An antibody Fv against ribosomal protein S27A

The binder covers a mixed surface on 40S ribosomal protein S27A from Pentapetalae: nonpolar strand residues, loops carrying both acidic and basic side chains, and a helical stretch with aromatic rings. All structures here are predicted, and every verdict on binding is computed from them rather than measured.

Target sequence: MHKYDEALQEGMCCVVNGIFVKTSSGKTIALEVKCSDTIGNVKAMIQNKEGISPDEQVVIFNKMVPEDIDTLTYFYIKNESTLTLITKSKGDANICPDL

Starting Fv: VH: QVQLQQPGTELVKPGASVKLSCKASGYDFTYSDMHWVKQRPGQGLEWIGHIYPLIGLTNYNEKFKRMATLTVDKSSSTAYMQLSSLTSEDSAVYYCARPLGSGTTELHYWGQGTSVTVSS VL: EIQMTQTTSSLSASLGDRVTISCRASQDVHKRVNWYQQKPDGTVKLLIYYASNLHSGVPSRFSGSGSGTDYSLTISNLEQEDIATYFCQQFGPLSSTFGGGTKLEIK

Structure prediction before any mutation:
């Protein structure tokens, strides 16, 4: 392994290793994450900690509603960024079936 | 079935404003993005902006920021786009469209479009 | 703003041909590219999402490819019903941009 290759890999390292999620109840959750994690991964972590199904989660960051496949770094989510979680209301849904 | 209903035509004088509607049915309006797209006669599609109805979150194409305002009325499942200070270059068909899935931008459902004519 | 360029505005081909429509982004869009078909009556349909995923109900003769700044839509075994204008679209965190469109005609 060349010395230059190691330095290049280190220079491309993502600096995201921890983020916060503020829930609708006002609780703040700390998550251990990495650059390659997606919003879908974050929703799964929230499910593990809070028992909220990913299908009921709306994650918001900086005026954006990312898709589940979006990586944290693509959305400019940095180390110690705070995401907002809104949980879909269970009482809202007598909407007609979708597709 | 998912449907996006738009009025067919609007006639407007230069310098005036118009408020276009897009009435949604067949899905959970509050938790789905709504996008707006412009198409001048014989020309391509231009993305105007979007609104996420739950919290009124909007982002706009810079070209349209000063003239377009997106709003919703969640109780009637209706999205609105107000266009102000209209010129003849704003004569176009304006579509509302929504993504297939929550939090996505692949626009699967399209309204029929409202044809706006700006003439003196 | 990210520009999406379809340098070919009009393309003529024969029935049964394989055609490729190109789209270039002004910067890397990380495969966040959709393709749309607009029929002469104005009807718009989604064909391809995320550069290469075929949308449900779209014929398998349509395919998408690309990465970085260069993307393409391929139609194999061209059929009469494929007469339309084709648009690429990039989507990002804050905005979206369409290409200028490529009108496909049967000669």
């Amino acid at each position: 392994m060349h010395k230059y290759d190691e330095a290049l890999q280190e220079g491309m390292c993502c600096v995201v290793n921890g983020i916060f999620v503020k829930t609708s109840s006002g609780k703040t959750i700390a998550l251990e994450v990495k650059c390659s994690d997606t919003i879908g991964n974050v929703k799964a972590m929230i499910q593990n900690k809070e028992g909220i199904s990913p299908d009921e989660q709306v994650v918001i960051f900086n005026k954006m509603v990312p898709e589940d496949i979006d990586t944290l770094t693509y959305f400019y989510i940095k180390n110690e960024s705070t995401l907002t979680l809104i949980t879909k209301s269970k009482g809202d849904a007598n909407i007609c079936p979708d597709l | 079935q998912v449907q996006l209903q738009q009025p067919g035509t609007e006639l407007v004088k230069p310098g005036a404003s118009v408020k276009l509607s897009c009435k949604a049915s067949g899905y959970d309006f509050t938790y789905s993005d709504m996008h707006w797209v412009k198409q001048r006669p014989g020309q391509g599609l231009e993305w105007i902006g979007h609104i996420y109805p739950l919290i009124g979150l909007t982002n706009y194409n810079e070209k349209f920021k000063r003239m377009a305002t997106l709003t919703v009325d969640k109780s009637s499942s209706t999205a609105y786009m107000q266009l102000s200070s209209l010129t003849s270059e704003d004569s176009a068909v304006y579509y509302c469209a929504r993504p297939l899935g929550s939090g996505t931008t692949e626009l699967h459902y399209w309204g029929q479009g409202t044809s706006v004519t700006v003439s003196s | 703003e990210i520009q999406m360029t379809q340098t070919t505005s009009s393309l003529s081909a024969s029935l049964g041909d394989r055609v490729t429509i190109s789209c270039r982004a002004s910067q890397d869009v990380h495969k966040r590219v959709n393709w749309y078909q607009q029929k002469p009556d104005g009807t718009v349909k989604l064909l391809i999402y995320y550069a290469s995923n075929l949308h449900s109900g779209v014929p398998s003769r349509f395919s998408g490819s690309g990465s970085g700044t260069d993307y393409s839509l391929t139609i194999s075994n061209l059929e009469q019903e494929d007469i339309a204008t084709y648009f690429c679209q990039q989507f990002g965190p804050l905005s979206s941009t369409f290409g200028g469109g490529t009108k496909l005609e049967i000669k």

H: and L: mark the binder's heavy and light chains, each numbered sequentially; residues without a prefix belong to the target. Each variant is built on the current lead, initially the starting Fv, and compared with it.

1. H:Ile55 in CDR-H2 grazes Ile60 and Ile86. If we introduce H:Ile55→Asp, does predicted binding go down? Yes, it drops. The variant has no reliable pose to inspect, but a carboxylate is probably costly beside these nonpolar strand residues, where it would shed water without gaining a partner.

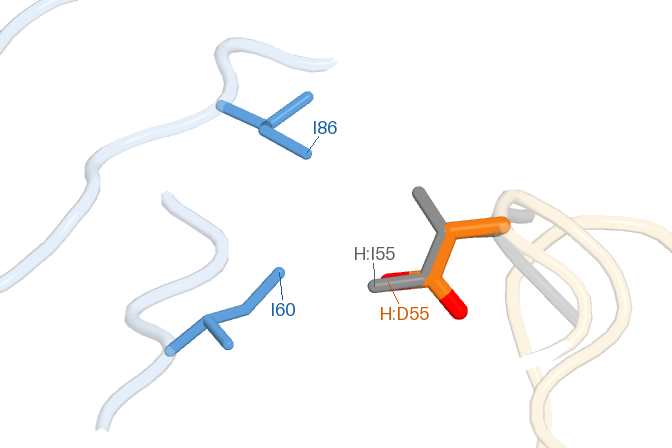
H:Ile55→Asp laid onto the earlier pose near Ile60 and Ile86, with the old side chain gray, the new one orange and target residues blue. Only one of the repeated predictions is pictured each time, with dashes for its possible hydrogen bonds; a bond that most other predictions lack is treated as absent in the text.

2. H:Leu57 in CDR-H2 rests against Lys63, and the backbone of H:Thr105 in CDR-H3 hydrogen-bonds to Glu67. Say whether H:Leu57→Phe/H:Thr105→Asn raises predicted binding. It doesn't; binding is flat, and the lead stays. H:Phe57 still lies against Lys63, while H:Asn105 touches Glu67 without the hydrogen bond. Leucine and phenylalanine may suit the lysine's hydrocarbon stem equally well.

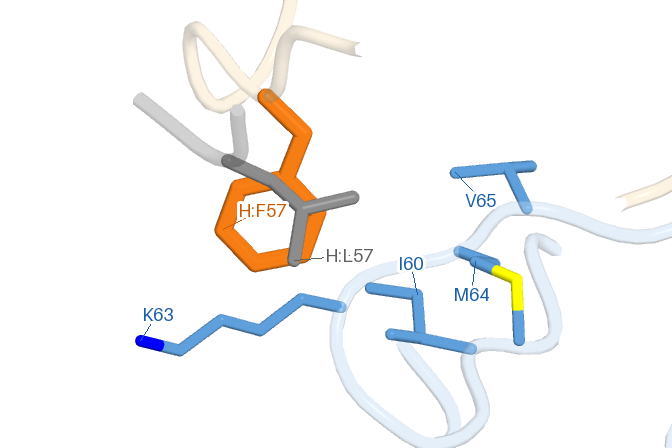
H:Leu57→Phe with Ile60, Lys63, Met64 and Val65.

3. H:Asp28 in CDR-H1 has no stable contact, and H:Thr105 has its backbone bond to Glu67. Is H:Asp28→Lys/H:Thr105→Met likely to strengthen binding? No, it probably weakens it. No dependable pose emerges, so neither the charge reversal nor the nonpolar methionine can be singled out.

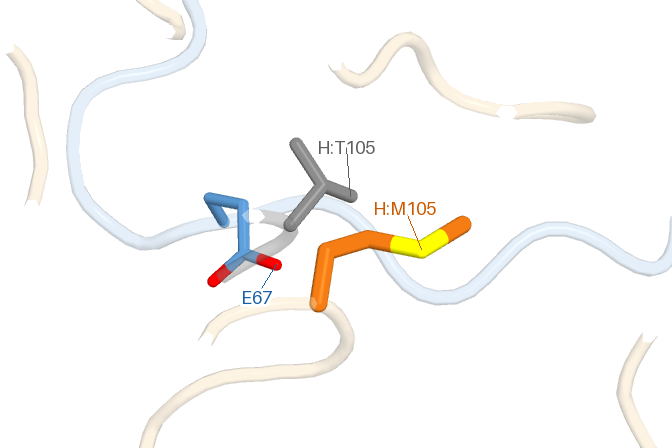
H:Thr105→Met beside Glu67.

4. H:Tyr31 in CDR-H1 lies against Val58 and Lys88 and hydrogen-bonds to the Ser89 backbone. Will H:Tyr31→Lys let the binder engage the target more strongly? No, less strongly, the prediction says. The pose becomes uncertain. Lysine lacks the ring's broad face and would put a positive charge near Lys88, either of which could explain the loss.

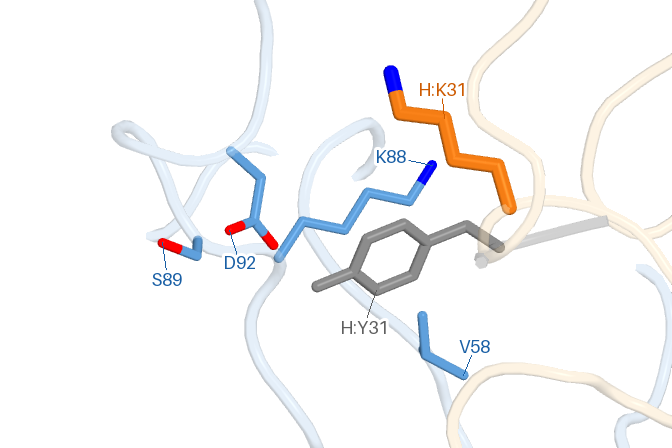
H:Tyr31→Lys laid onto the earlier pose, with Val58, Lys88, Ser89 and Asp92.

5. H:Tyr27 in CDR-H1 makes no lasting contact, and H:Gly103 in CDR-H3 just brushes Glu67. What does H:Tyr27→Gln/H:Gly103→Phe do to predicted binding? Nothing notable; it holds steady, and the lead is unchanged. H:Gln27 stays out of contact, H:Phe103 meets Val58 and Val65, and the pose moves, settling H:Ile55 against Ile60. The extra nonpolar contact brings no evident net gain.

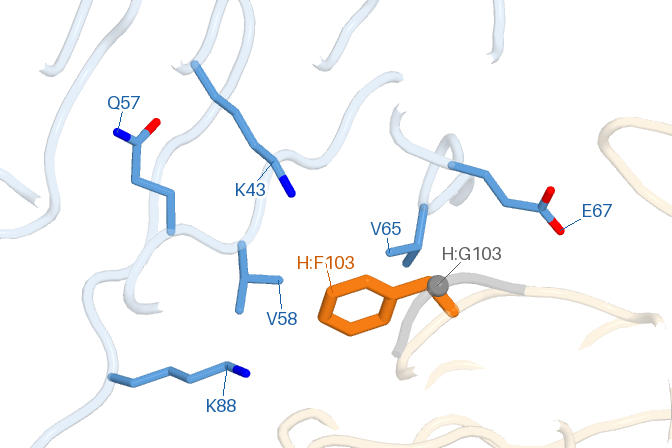
H:Gly103→Phe with Val58, Val65, Glu67 and Lys88.

6. L:Tyr50 in CDR-L2 sits against Ile69. If we introduce L:Tyr50→Leu, does predicted binding go down? Yes, it falls, and the binder cannot be placed with confidence. Leucine is nonpolar enough for Ile69, so what is missing may be the flat ring, or a hydroxyl suited to the nearby Glu67 and Asp70.

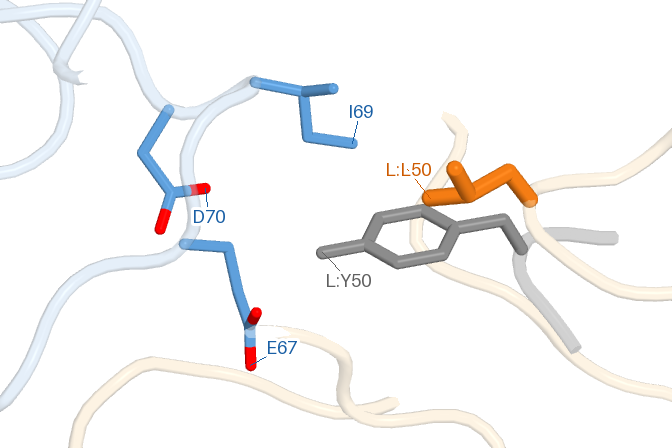
L:Tyr50→Leu with Glu67, Ile69 and Asp70.

7. H:Ile55 still lightly touches Ile60 and Ile86. Say whether H:Ile55→Met raises predicted binding. It doesn't; it lowers it, leaving no trustworthy pose. Since methionine and aspartate both lose, charge cannot be the whole explanation. The site seems to prefer isoleucine's compact, branched, nonpolar shape.

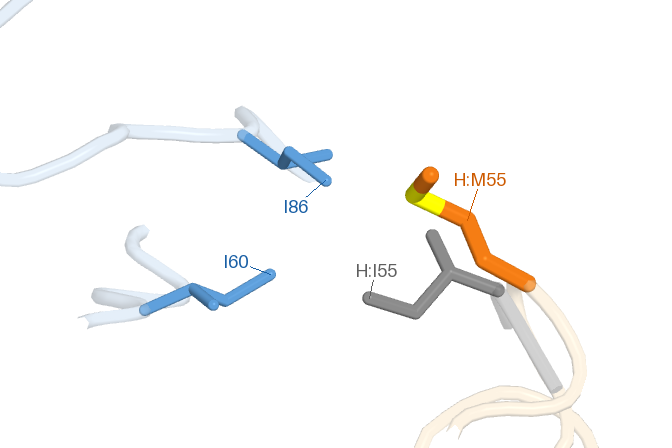
H:Ile55→Met laid onto the earlier pose near Ile60 and Ile86.

8. H:Gly26 in CDR-H1 has no regular contact, while L:Pro93 in CDR-L3 nestles against Met64, Tyr74 and Phe75. Is H:Gly26→Tyr/L:Pro93→Arg likely to strengthen binding? Yes, likely, and this variant becomes the current lead. H:Tyr26 only skims Cys96. L:Arg93 keeps proline's partners, reaches Tyr76, and hydrogen-bonds to both Tyr76 and the Tyr74 backbone. A long stem with a polar tip plausibly suits this aromatic patch, though the mutations arrive together and the credit cannot yet be divided.

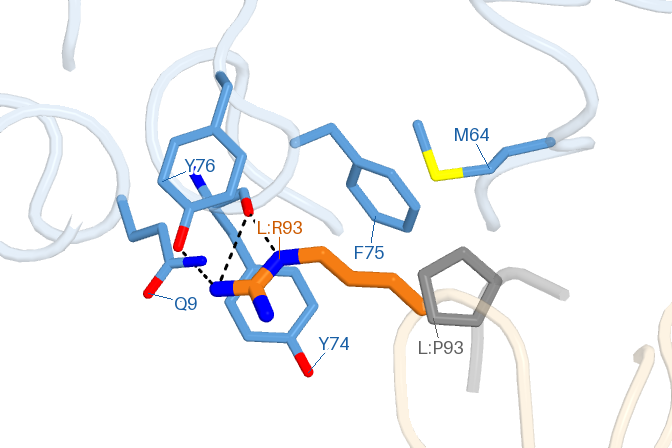
L:Pro93→Arg with Met64, Tyr74, Phe75 and Tyr76.

9. In the new lead, H:Thr105 only grazes Glu67, and L:Lys31 in CDR-L1 has no stable contact. Will H:Thr105→Lys/L:Lys31→Tyr let the binder engage the target more strongly? Yes, more strongly in the prediction, and both mutations carry forward. H:Lys105 lies along Glu67 and hydrogen-bonds to the Val65 backbone; L:Tyr31 finds no steady partner here. Lysine's reach and charge may suit this acidic loop, but neither change is tested alone.

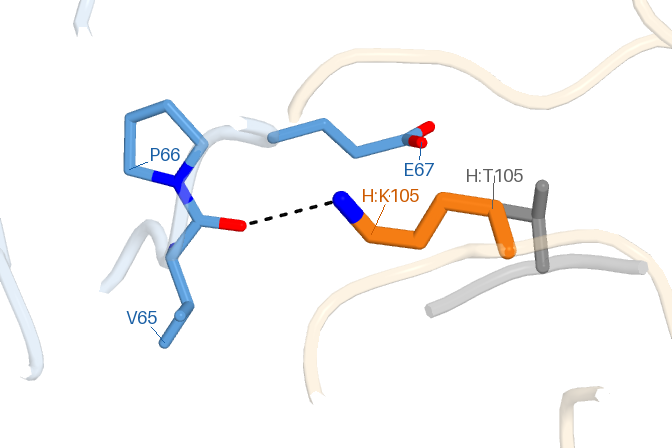
H:Thr105→Lys with Val65, Pro66 and Glu67.

10. H:Ser102 in CDR-H3 hydrogen-bonds to Lys88, and L:Arg93 holds the patch around Tyr74. What does H:Ser102→Asn/L:Arg93→Ser do to predicted binding? It weakens it greatly. H:Asn102 bonds to Glu67 instead, and L:Ser93 loses touch with the target. The pose shifts, breaking the H:Lys105 bond to Val65 and parting L:His30 from Tyr74 and L:Tyr50 from Ile69. Serine is probably too short for the patch, although H:Asn102 may share the blame.

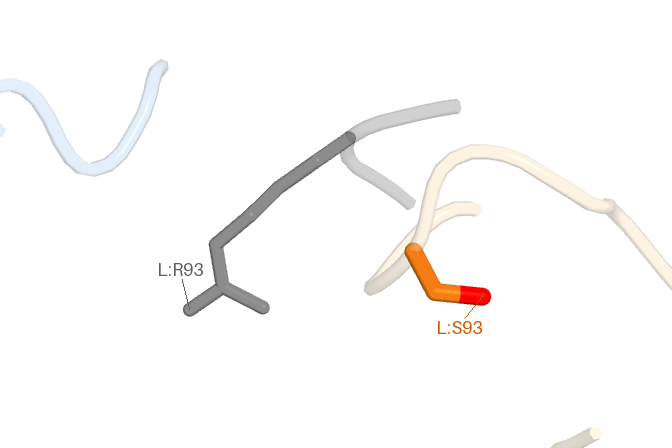
L:Arg93→Ser with the old binder laid onto the new pose and no target residue near enough to draw.

11. H:Asp28 remains without a steady partner. If we introduce H:Asp28→Thr, does predicted binding go down? No, it goes up, and the variant takes over as the current lead. H:Thr28 has no stable contact either, yet in CDR-H2, H:Ile55 now presses on Ile60 and Ile86, and the H:Thr58 backbone bonds to Lys63. The effect appears indirect, and the contacts do not reveal its cause.

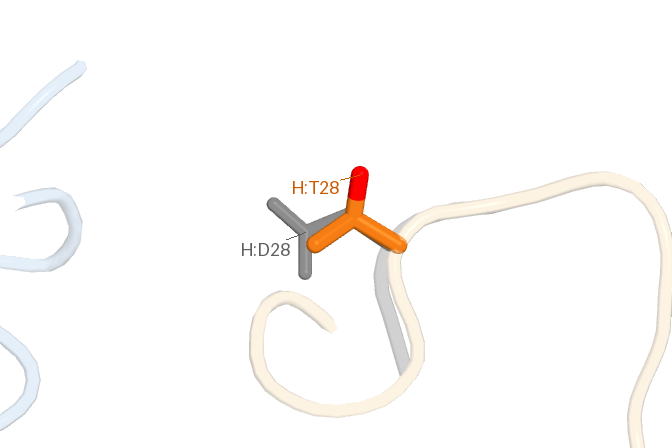
H:Asp28→Thr with the old binder laid onto the new pose and no target residue within drawing range.

12. H:Gly56 in CDR-H2 makes no lasting contact, while L:Arg93 packs and hydrogen-bonds in the aromatic patch. Say whether H:Gly56→Tyr/L:Arg93→Ile raises predicted binding. It doesn't; it lowers it sharply. H:Tyr56 finds no partner, and L:Ile93 keeps the packing without the hydrogen bonds. In a shifted pose, H:Tyr52 gains Val65 and H:Leu57 gains Met64, but H:Ile55 leaves Ile86, and H:Thr58 and H:Asn59 lose their bonds to Lys63. Either mutation could be responsible.

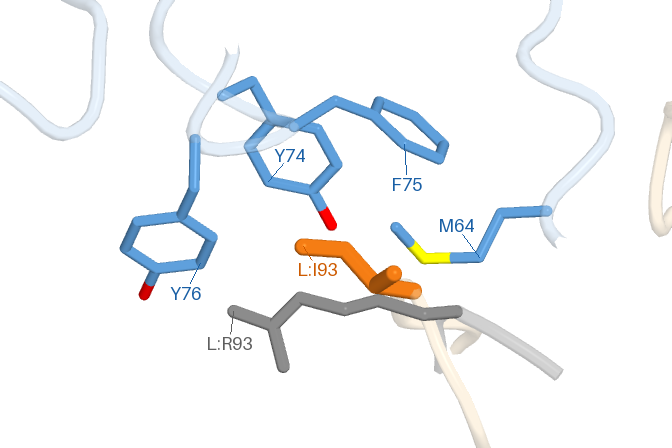
L:Arg93→Ile with Met64, Tyr74, Phe75 and Tyr76.

13. H:Pro99 in CDR-H3 has no regular contact, and L:His30 in CDR-L1 touches Leu8 and Tyr74. Is H:Pro99→Thr/L:His30→Leu likely to strengthen binding? No, it probably weakens it. L:Leu30 keeps only Tyr74, and H:Thr99 stays out of contact. H:Thr104 gains Glu67, but H:Lys105 loses it, L:Tyr50 loses its bond to Glu67, and H:Leu54 leaves Ile86. Histidine may bridge its partners better, or proline may help shape CDR-H3.

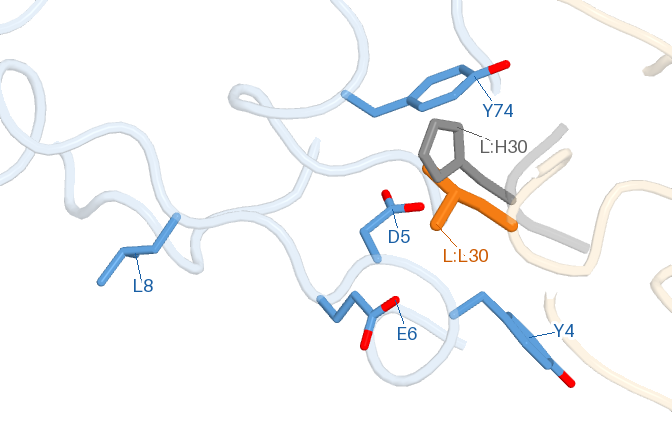
L:His30→Leu with Tyr4, Asp5, Leu8 and Tyr74.

14. L:His55 in CDR-L2 has no stable contact with the target. Will L:His55→Asn let the binder engage more strongly? No, far less strongly, by the prediction. L:Asn55 is also out of contact, but the binder moves. H:Tyr31 gains a bond to the Ser89 backbone, while H:Ile55 loses Ile86 and the H:Thr58 and H:Asn59 bonds to Lys63 break. No direct contact explains this; the histidine may support the Fv's own structure.

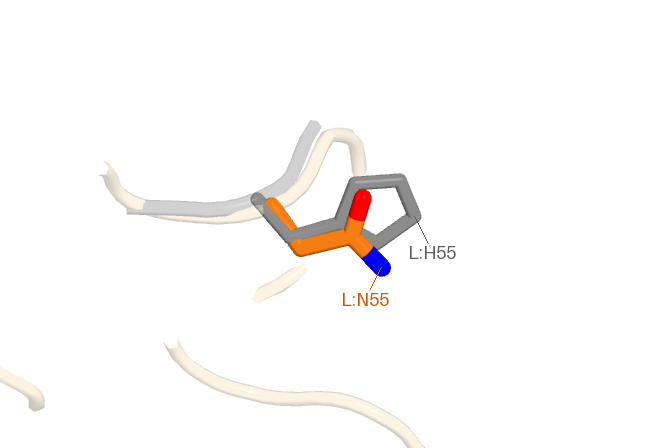
L:His55→Asn with the old binder laid onto the new pose and no target residue close enough to show.

15. L:Arg32 in CDR-L1 forms salt bridges with Asp5 and Asp70 and leans on Tyr74, while L:Arg93 bonds to Tyr74 and Tyr76. What does L:Arg32→Lys/L:Arg93→Met do to predicted binding? It weakens it severely, and no credible pose remains. Lysine keeps the charge and methionine a long stem, but neither has arginine's flat, hydrogen-bonding guanidinium group. Either loss, or both, could matter.

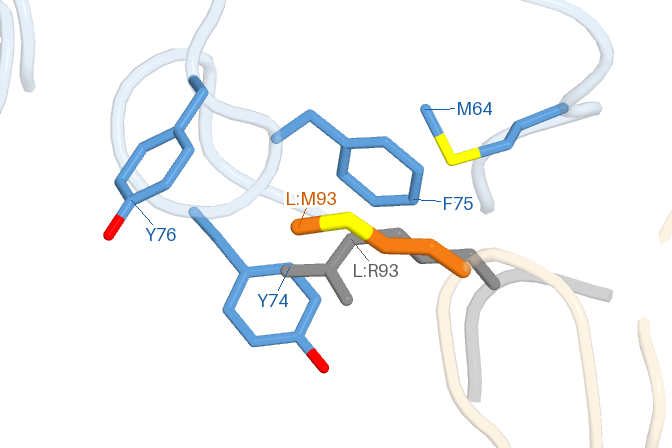
L:Arg93→Met with Met64, Tyr74, Phe75 and Tyr76.

16. H:Gly103 just brushes Glu67. If we introduce H:Gly103→Thr, does predicted binding go down? No, it holds steady, and the lead is retained. H:Thr103 meets Val65, H:Thr104 meets Glu67, and H:Leu57 replaces H:Ile55 against Ile60, while L:His30 loses Leu8. As with phenylalanine earlier, the position appears to accept a side chain without profiting from it.

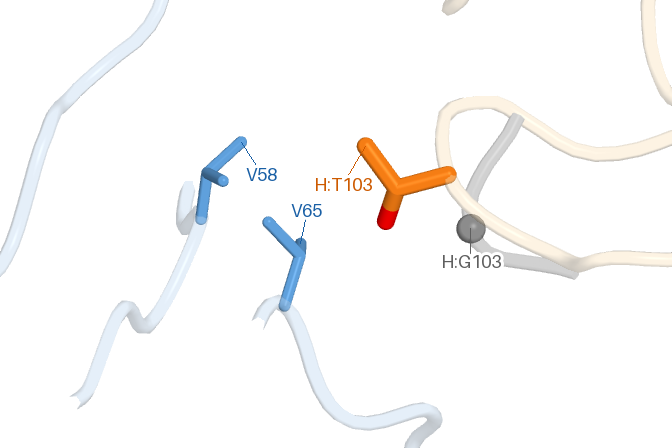
H:Gly103→Thr with Val58 and Val65.

17. L:Arg93 lies against Met64, Tyr74, Phe75 and Tyr76, with its hydrogen bonds in place. Say whether L:Arg93→Ile alone raises predicted binding. It doesn't; it lowers it steeply. L:Ile93 retains Met64, Tyr74 and Phe75 but loses Tyr76 and the bonds. The pose shifts: H:Tyr52 gains Val65 and the H:Lys105 backbone bonds to Glu67, but H:Ile55 loses Ile86, H:Thr58 loses Lys63 and H:Ser102 loses Lys88. This isolates the arginine and suggests that its polar tip anchors the pose, consistent with the serine and methionine variants.

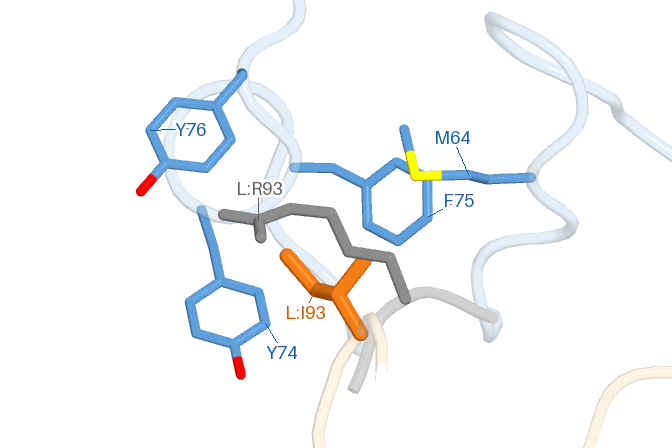
L:Arg93→Ile as a single mutation, with Met64, Tyr74, Phe75 and Tyr76.

The best design is variant 11, carrying H:Gly26→Tyr/H:Asp28→Thr/H:Thr105→Lys/L:Lys31→Tyr/L:Pro93→Arg. It is predicted to bind far better than the starting Fv, with moderate confidence in the modelled interface.

Final Fv: VH: QVQLQQPGTELVKPGASVKLSCKASYYTFTYSDMHWVKQRPGQGLEWIGHIYPLIGLTNYNEKFKRMATLTVDKSSSTAYMQLSSLTSEDSAVYYCARPLGSGTKELHYWGQGTSVTVSS VL: EIQMTQTTSSLSASLGDRVTISCRASQDVHYRVNWYQQKPDGTVKLLIYYASNLHSGVPSRFSGSGSGTDYSLTISNLEQEDIATYFCQQFGRLSSTFGGGTKLEIK

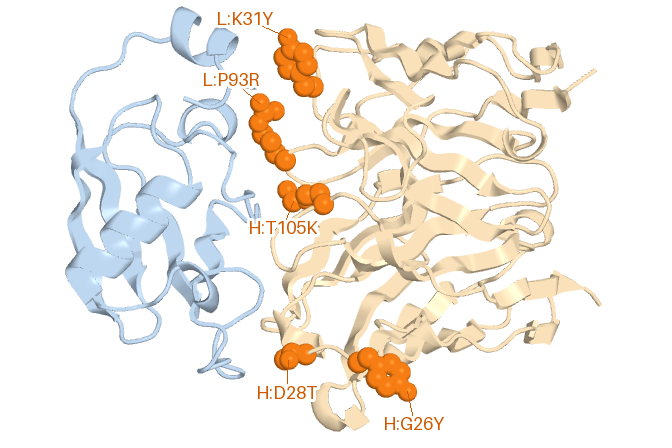
The final complex, with the target pale blue, the binder pale orange and side chains that differ from the start as orange spheres.

On the light chain, the predictions most clearly favor L:Arg93, which both packs and hydrogen-bonds in the patch formed by Met64, Tyr74, Phe75 and Tyr76. They also favor L:Tyr50, whose ring covers Tyr4 and Ile69 in the final model and which bonds to Glu67 and Asp70. L:Arg32 pairs with Asp5 and Asp70, L:His30 spans Leu8 and Tyr74, and L:Tyr31 ends up against Tyr4, though none of these is tested alone.

On the heavy chain, they favor branched, nonpolar H:Ile55 against Ile60 and Ile86, and aromatic H:Tyr31 against Lys88. H:Lys105 at Val65 and Glu67 belongs to a winning pair, and the H:Thr58 and H:Asn59 bonds to Lys63 vanish in several much weaker variants. Away from direct contact, H:Thr28 and L:His55 are preferred.

The predictions argue against trading L:Arg93 for a short or purely nonpolar side chain, placing charge or a flexible chain at H:55, and giving up the tyrosines at H:31 and L:50. Extra bulk at H:57 or H:103 shows no computed benefit.